The binder covered a mixed surface on a Nudix hydrolase domain-containing protein from Pentapetalae. On one side, strand residues and an adjoining loop presented aromatic, aliphatic and acidic side chains. On the other, a helical stretch set hydrophobic residues among charged ones.

Target sequence: MVVLVSRSGRHLQRYNKGRRQVVGCIPYRYKDNFDLSMGDEDAFEVLLISPQRKGKGLLFPKGGWEKDETIEVAARRETIEEAGVCGDIEGKLGTWYFENKNGDTAYEGHMFPLFVKEELDLWPEKDIRERFWMSVQEARKLCQQGWMKEALEMLVSRLTSQCRRTKIDLFSRINRGSSGHGTVLRLGCRAQVLTPPPPPSPAEEA

Starting binder, a helical miniprotein of 68 residues: MSEEEREDFLEHGYKMIMENIEKIQNSDDKKETGKEVFRETLKEMGVKDSAQLQFLFNRVLRDVLAAQ

The two are predicted to dock like this:
Amino acid sequence: MVVLVSRSGRHLQRYNKGRRQVVGCIPYRYKDNFDLSMGDEDAFEVLLISPQRKGKGLLFPKGGWEKDETIEVAARRETIEEAGVCGDIEGKLGTWYFENKNGDTAYEGHMFPLFVKEELDLWPEKDIRERFWMSVQEARKLCQQGWMKEALEMLVSRLTSQCRRTKIDLFSRINRGSSGHGTVLRLGCRAQVLTPPPPPSPAEEA
Amino acid sequence: MSEEEREDFLEHGYKMIMENIEKIQNSDDKKETGKEVFRETLKEMGVKDSAQLQFLFNRVLRDVLAAQ
Repeated sequence: MVVLVSRSGRHLQRYNKGRRQVVGCIPYRYKDNFDLSMGDEDAFEVLLISPQRKGKGLLFPKGGWEKDETIEVAARRETIEEAGVCGDIEGKLGTWYFENKNGDTAYEGHMFPLFVKEELDLWPEKDIRERFWMSVQEARKLCQQGWMKEALEMLVSRLTSQCRRTKIDLFSRINRGSSGHGTVLRLGCRAQVLTPPPPPSPAEEA
Repeated sequence: MSEEEREDFLEHGYKMIMENIEKIQNSDDKKETGKEVFRETLKEMGVKDSAQLQFLFNRVLRDVLAAQ
């Protein structure tokens, strides 16, 4: 709805134990015309953006989590600013730790799925960034930062595993229905409640 | 879509697939027959079509067909 102008005020930046707080999203969409012959990963695409400096791989949109906003507002704002897409923020994928090239700034990144509902034709960083919808397989090749690849795998695992236990659940359902027990597939779709711990902190060596 | 809404759709979709499994298996075009069952599932639940619901339904359908 409202398109925010990019902000660069470091006075609003949050820190936790010396780490600059960053939020970002993996924007995703389901492909129209998904069919039975396609693999689970082929059912959706993710959105990456170009970095401001050429020659590196692609990135998911991310930026500073500022003091005057909730984490979800920040993740949504950065995604609109950098990628020009809006949608529903889903459950957090995890927290990752990274540094700038010089090693003098440490970051703590909070990453969220964003189910895209709208793509804007005009957005704050359109003139300095390109955006690319691509398959998961392409994203694995083009996203060069290891922690972003880990975040991608968390999303893919979540989206593809929600109903993966169909065969066992179907058998349980049939047996329970015969005995008058409940006949639902609910257990398989919620097996991902425990998220992996964050990666070890690199700051301990600095 | 909430996790509860997703689970409800999967449960109802499974039911609809199983009620129509012989029709689907005997069809010359399982993809199109599956789409017909999907549309009936949406109608019964009073929900709008979306690519997400198509994905969820087709996953259940594929798994059921593989188990036959």

Every structure, and every gain, loss or tie described here, was estimated by computation rather than measured. Each mutant was made from and compared with the reference, the best design up to that point, beginning with the starting binder.

## Mutant 1: F55G

F55, on binder helix 3, rested against target Y30 and A43. Checked in silico, F55G looked like a downgrade. The mutant could not be placed reliably on the target. Glycine has no side chain and favors helices poorly, so the swap probably cost both hydrophobic packing and helix stability.

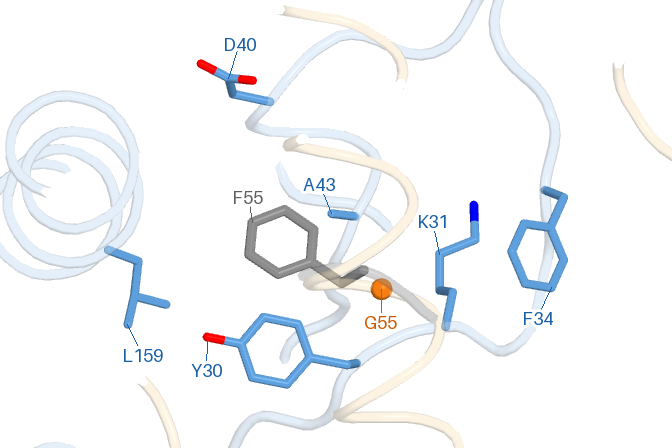
F55G near target Y30, D40 and A43, with the old side chain in gray, the new residue in orange and target residues in blue. In every panel, a dashed line is a polar contact in that particular model; the text counts only contacts that most of the models share.

## Mutant 2: E3S

E3, on binder helix 1, had no lasting contact with the target. When it came to E3S, predicted binding got worse. No dependable binding mode emerged, a result that the contacts did not explain.

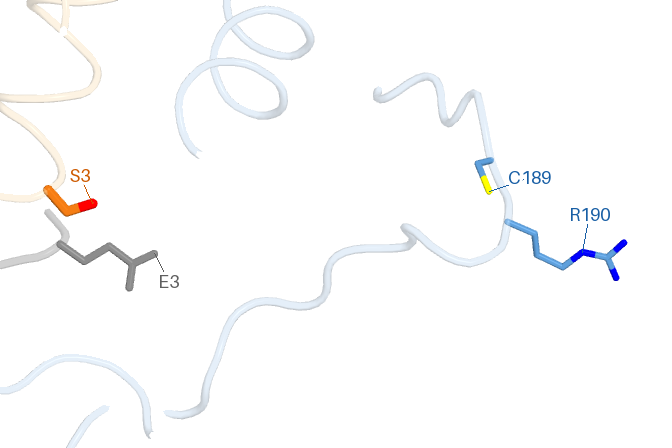
E3S with target C189 and R190.

## Mutant 3: R62F

On binder helix 3, R62 lay against target L36, hydrogen-bonded to the backbone of target M38 and formed a salt bridge with target D40. The binder was changed by R62F, and what followed was a predicted impairment of binding. Its position became uncertain, plausibly because phenylalanine could supply neither polar interaction.

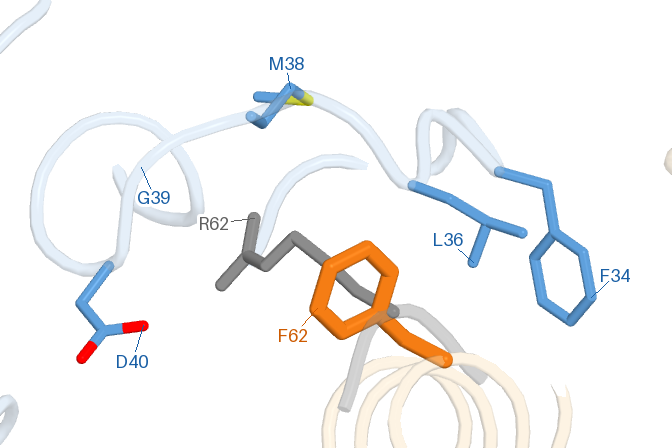
R62F with target L36, M38 and D40.

## Mutant 4: L65K

L65, near the end of binder helix 3, only grazed target L36. After L65K, the binder showed a loss in computed affinity relative to the reference. The model gave no trustworthy complex. So slight a contact explained little, although a charge may have been unwelcome beside the target's leucine.

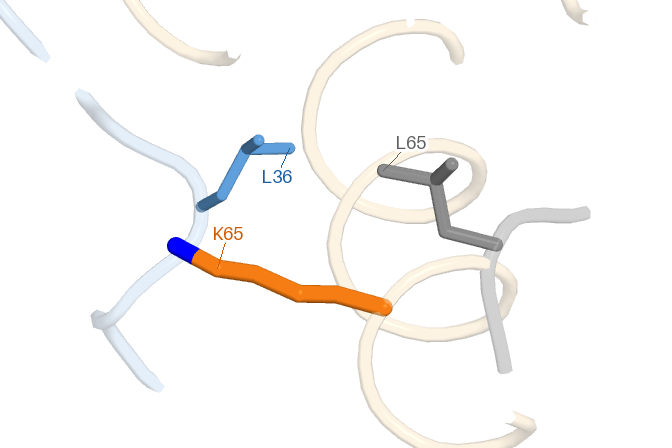
L65K laid onto the earlier design's pose, beside target L36.

## Mutant 5: K31Y

K31, on binder helix 2, leaned on target D35. Tested in silico, K31Y looked like a wash, and the reference stood. The tyrosine packed against target F34 and D35 and hydrogen-bonded to the F34 backbone. These additions perhaps only made up for removing a positive charge near an aspartate.

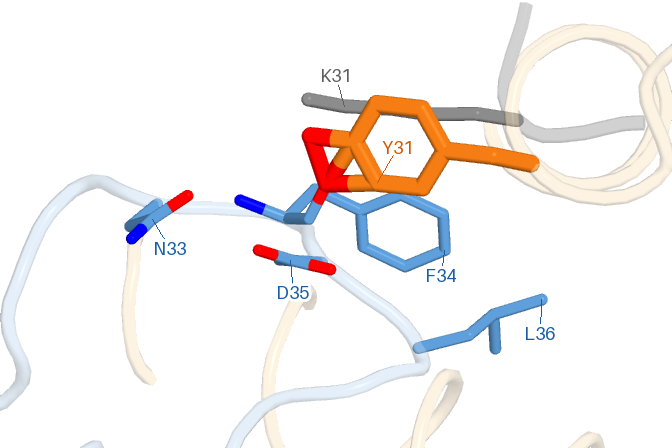
K31Y with target F34, D35 and L36.

## Mutant 6: Q54Y

Q54, on binder helix 3, brushed target N33 and F34. As for Q54Y, predicted binding stayed where it was. The binder shifted, and the tyrosine made only glancing contact with target F34, so the larger ring apparently found little to bury.

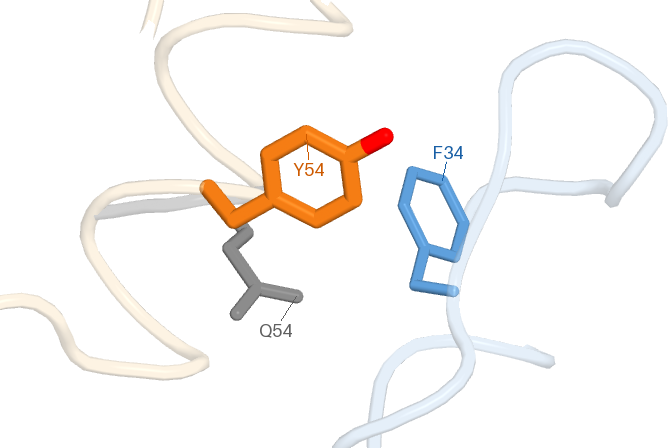
Q54Y beside target F34, with the old binder laid onto the new pose.

## Mutant 7: N58W

N58, on binder helix 3, sat against target F34 and L36. The swap N58W was made, and the predicted consequence was weaker binding. The complex was no longer well defined. Although both target residues were hydrophobic, the space beside them was probably too tight for an indole ring.

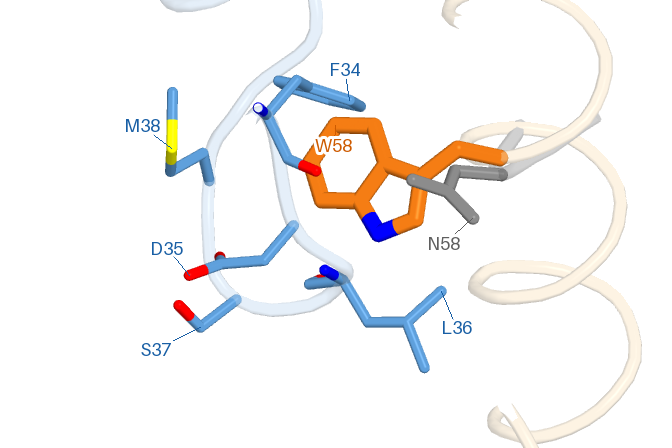
N58W laid onto the earlier design's pose, with target F34, L36 and M38.

## Mutant 8: R62Y

R62Y replaced the binder arginine that engaged target L36, M38 and D40. After this swap, modelled affinity fell below that of the reference. No convincing placement was found. Tyrosine's hydroxyl did not rescue an aromatic ring here, suggesting that the site favored arginine's charge and flexible reach.

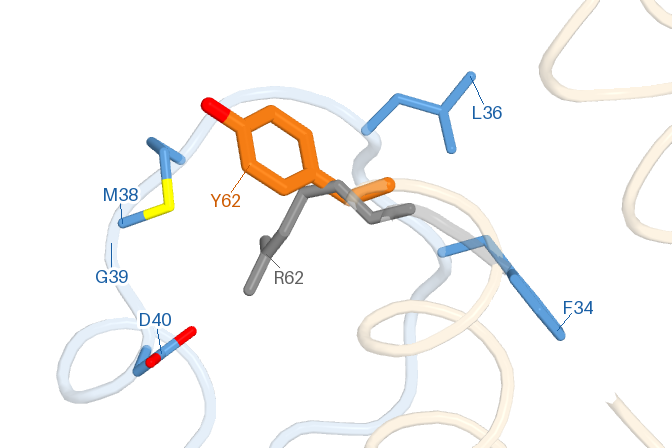
R62Y with target L36, M38 and D40.

## Mutant 9: Q52L

Q52, early in binder helix 3, lay against target Y30. Examined in silico, Q52L looked like a step down. The binder's orientation was left in doubt. Leucine can also pack against a ring, so the contact alone did not account for the loss, though glutamine's polarity or shape may have mattered.

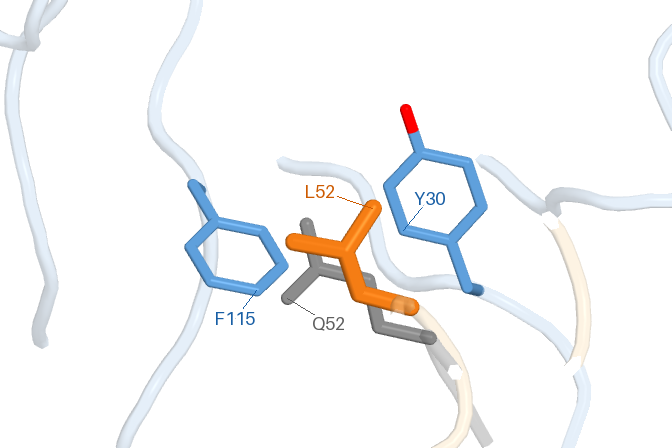
Q52L with target Y30 and F115.

## Mutant 10: L61R

L61, on binder helix 3, made a hydrophobic contact with target L36. When it came to L61R, computed binding weakened. The two chains had no reliable arrangement, probably because a charged group was costly to bury against leucine.

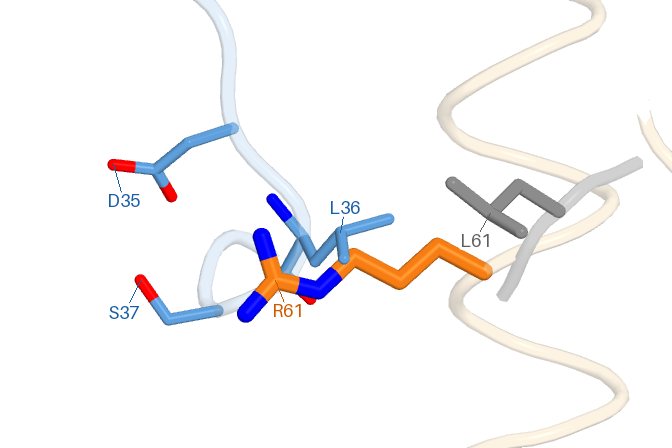
L61R laid onto the earlier design's pose, with target D35, L36 and S37.

## Mutant 11: L61M

The binder was changed by L61M, again at the leucine that met target L36. What followed was no net effect on predicted binding, and the starting binder remained the reference. Methionine kept the contact, while the binder moved and its Q54 gained a hydrogen bond to target D32. Together with L61R, this suggested that the position needed nonpolar character more than an exact shape.

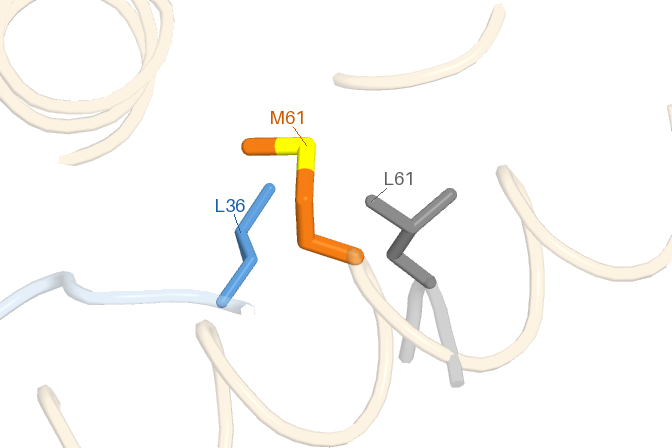
L61M beside target L36.

## Mutant 12: K31N

K31N replaced the binder lysine that leaned on target D35. After this swap, the binder showed a gain in predicted affinity and became the reference. The asparagine packed against target L36 and hydrogen-bonded to its backbone. The binder also shifted, and its Q54 formed a hydrogen bond to target D32.

That second bond had appeared in L61M without benefit, and K31Y had reached the loop's backbone without benefit too. The advantage may therefore have come from a short side chain that let the binder settle more closely against the loop.

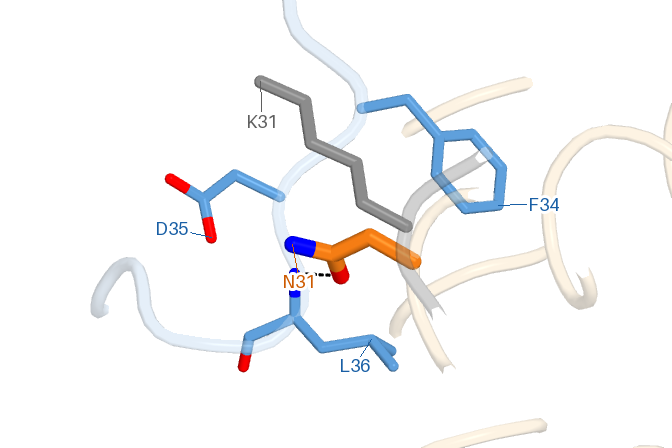
K31N with target F34, D35 and L36.

## Mutant 13: R59S

R59, on binder helix 3, packed and formed a salt bridge with target D40, and hydrogen-bonded to the backbone of target T160. Checked in silico, R59S looked like an upgrade, and it joined K31N in the reference. In a shifted complex, serine hydrogen-bonded to target D40 and K167, and binder R6 rested on target Q162. A small, neutral side chain probably fitted between the acid and the lysine better than a long, positive one, even at the price of a salt bridge.

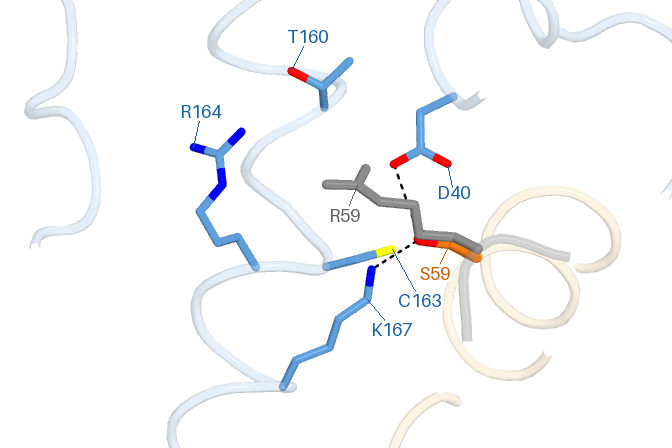
R59S with target D40, T160 and K167.

## Mutant 14: F55I

Binder F55 now nestled among target Y30, D40, A43 and C163. With F55I, predicted binding got far worse. Of those residues, isoleucine reached only Y30 and A43. Binder V60 gained contact with target L170, but binder R6 left target Q162, and binder A51 and Q54 both lost target D32. As with glycine, the likely fault was a failure to fill the space occupied by the ring.

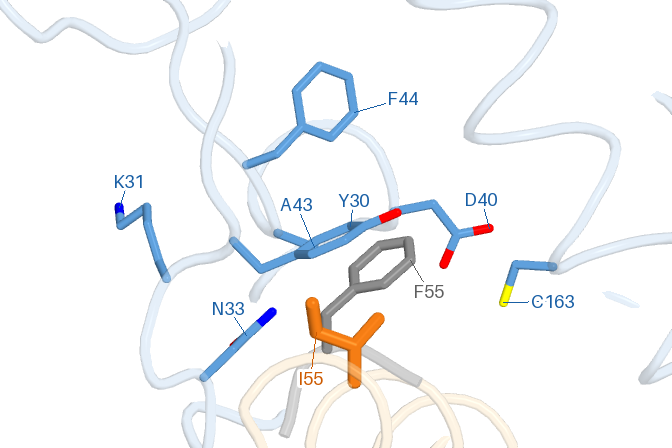
F55I with target Y30, D40, A43 and C163.

## Mutant 15: E7L

E7, on binder helix 1, scarcely reached target T166. The binder was changed by E7L, and what followed was a large enhancement of predicted binding, so the swap entered the reference. Leucine packed against target D169, L170 and R173, while binder E4 and D8 formed salt bridges with that arginine.

There were apparent costs. Binder E3 came near the like charge of target D169, and binder R6, L10 and Y14 lost packing with target Q162, T166 and L170, respectively. These were probably outweighed by seating a nonpolar side chain on the target helix, where glutamate would have faced an acid and a leucine.

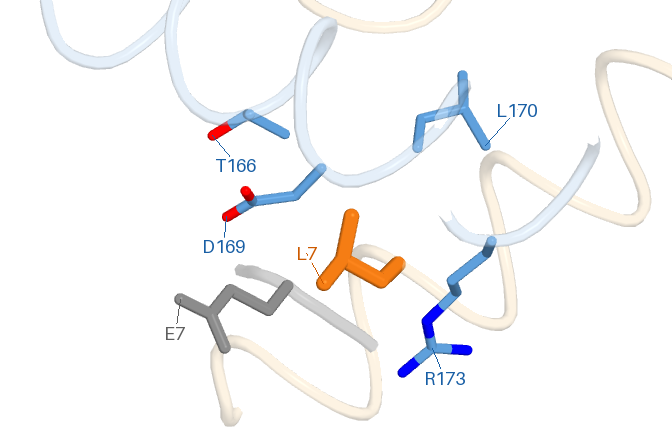
E7L with target T166, D169, L170 and R173.

## Mutant 16: E3Q

Binder E3 now lay near target D169, another acid. After E3Q, the binder showed parity with the reference in computed affinity, and the swap was not kept. Glutamine removed the like-charge pairing and hydrogen-bonded to target T166. Both effects may have been small because water competes for such groups near a helix end.

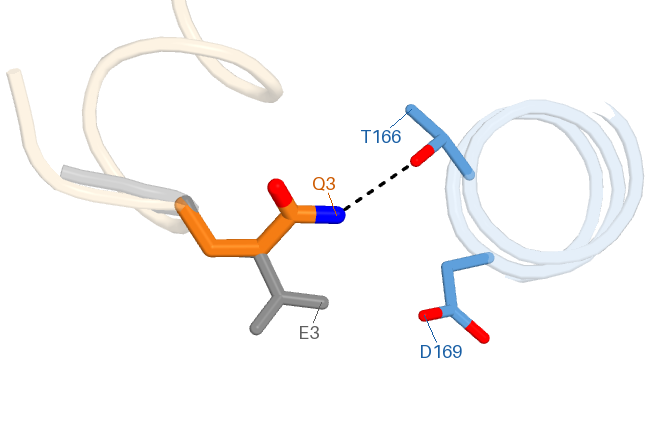
E3Q with target T166 and D169.

## Mutant 17: D8E

D8, on binder helix 1, formed a salt bridge with target R173. Assessed in silico, D8E looked like a draw, leaving the reference unchanged. The longer glutamate only skimmed the arginine. This bridge thus seemed dispensable, perhaps because binder E4 also paired with target R173.

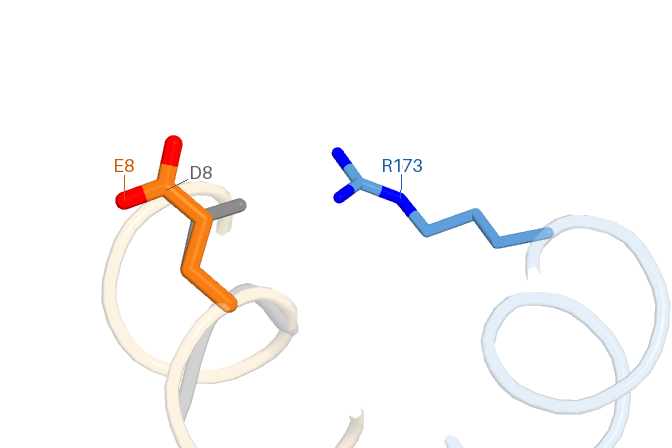
D8E beside target R173.

## Mutant 18: L7W

Binder L7 rested on target D169, L170 and R173. When it came to L7W, modelled binding got much worse. Tryptophan kept those partners and added target T166, while binder L10, E11 and A51 gained packing with target T166, L170 and D32, respectively. Binder E3 moved clear of target D169, but the salt bridges from binder E4 and D8 to target R173 both disappeared. The bulky ring probably displaced helix 1, giving more contact but a poorer fit.

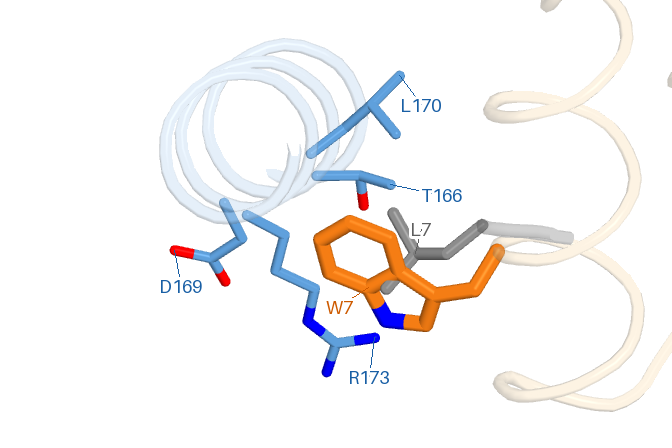
L7W with target T166, D169, L170 and R173.

## The final design

The best design was E7L/K31N/R59S, which was predicted to bind far better than the starting binder and had a confidently modelled interface.

Final sequence: MSEEERLDFLEHGYKMIMENIEKIQNSDDKNETGKEVFRETLKEMGVKDSAQLQFLFNSVLRDVLAAQ

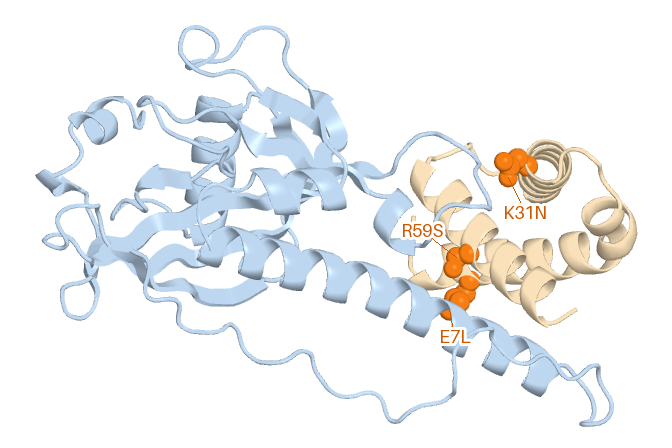
The whole final complex, with the target in pale blue, the binder in pale orange and the side chains of E7L/K31N/R59S as orange spheres.

## What the target wanted from a binder

The predictions favored an interface centered on binder helix 3. Its F55 filled a site lined by target Y30, D40, A43, F44 and C163, with binder A51 and Q52 also against Y30. Target F34 and L36 were covered by a compact N58 and a nonpolar leucine or methionine at binder position 61. Binder R62 supplied a positive charge for target D40, while the small, polar S59 and acidic D63 of the binder engaged target K167.

The other helices completed the modelled interface. On helix 2, a short amide at binder position 31 hydrogen-bonded to the backbone of target L36. On helix 1, a medium-sized hydrophobic residue at binder position 7 packed against target D169, L170 and R173, with the binder acids E4, D8 and E11 gathered around that arginine.

Within the binder, the predictions argued against shrinking F55, replacing R62 with an aromatic ring, putting tryptophan at 7 or 58, and adding positive charge at 61 or 65. They also disfavored E3S and Q52L, for less evident reasons. Overall, they favored side chains matched to their site in size and polarity over those that merely touched more of the target.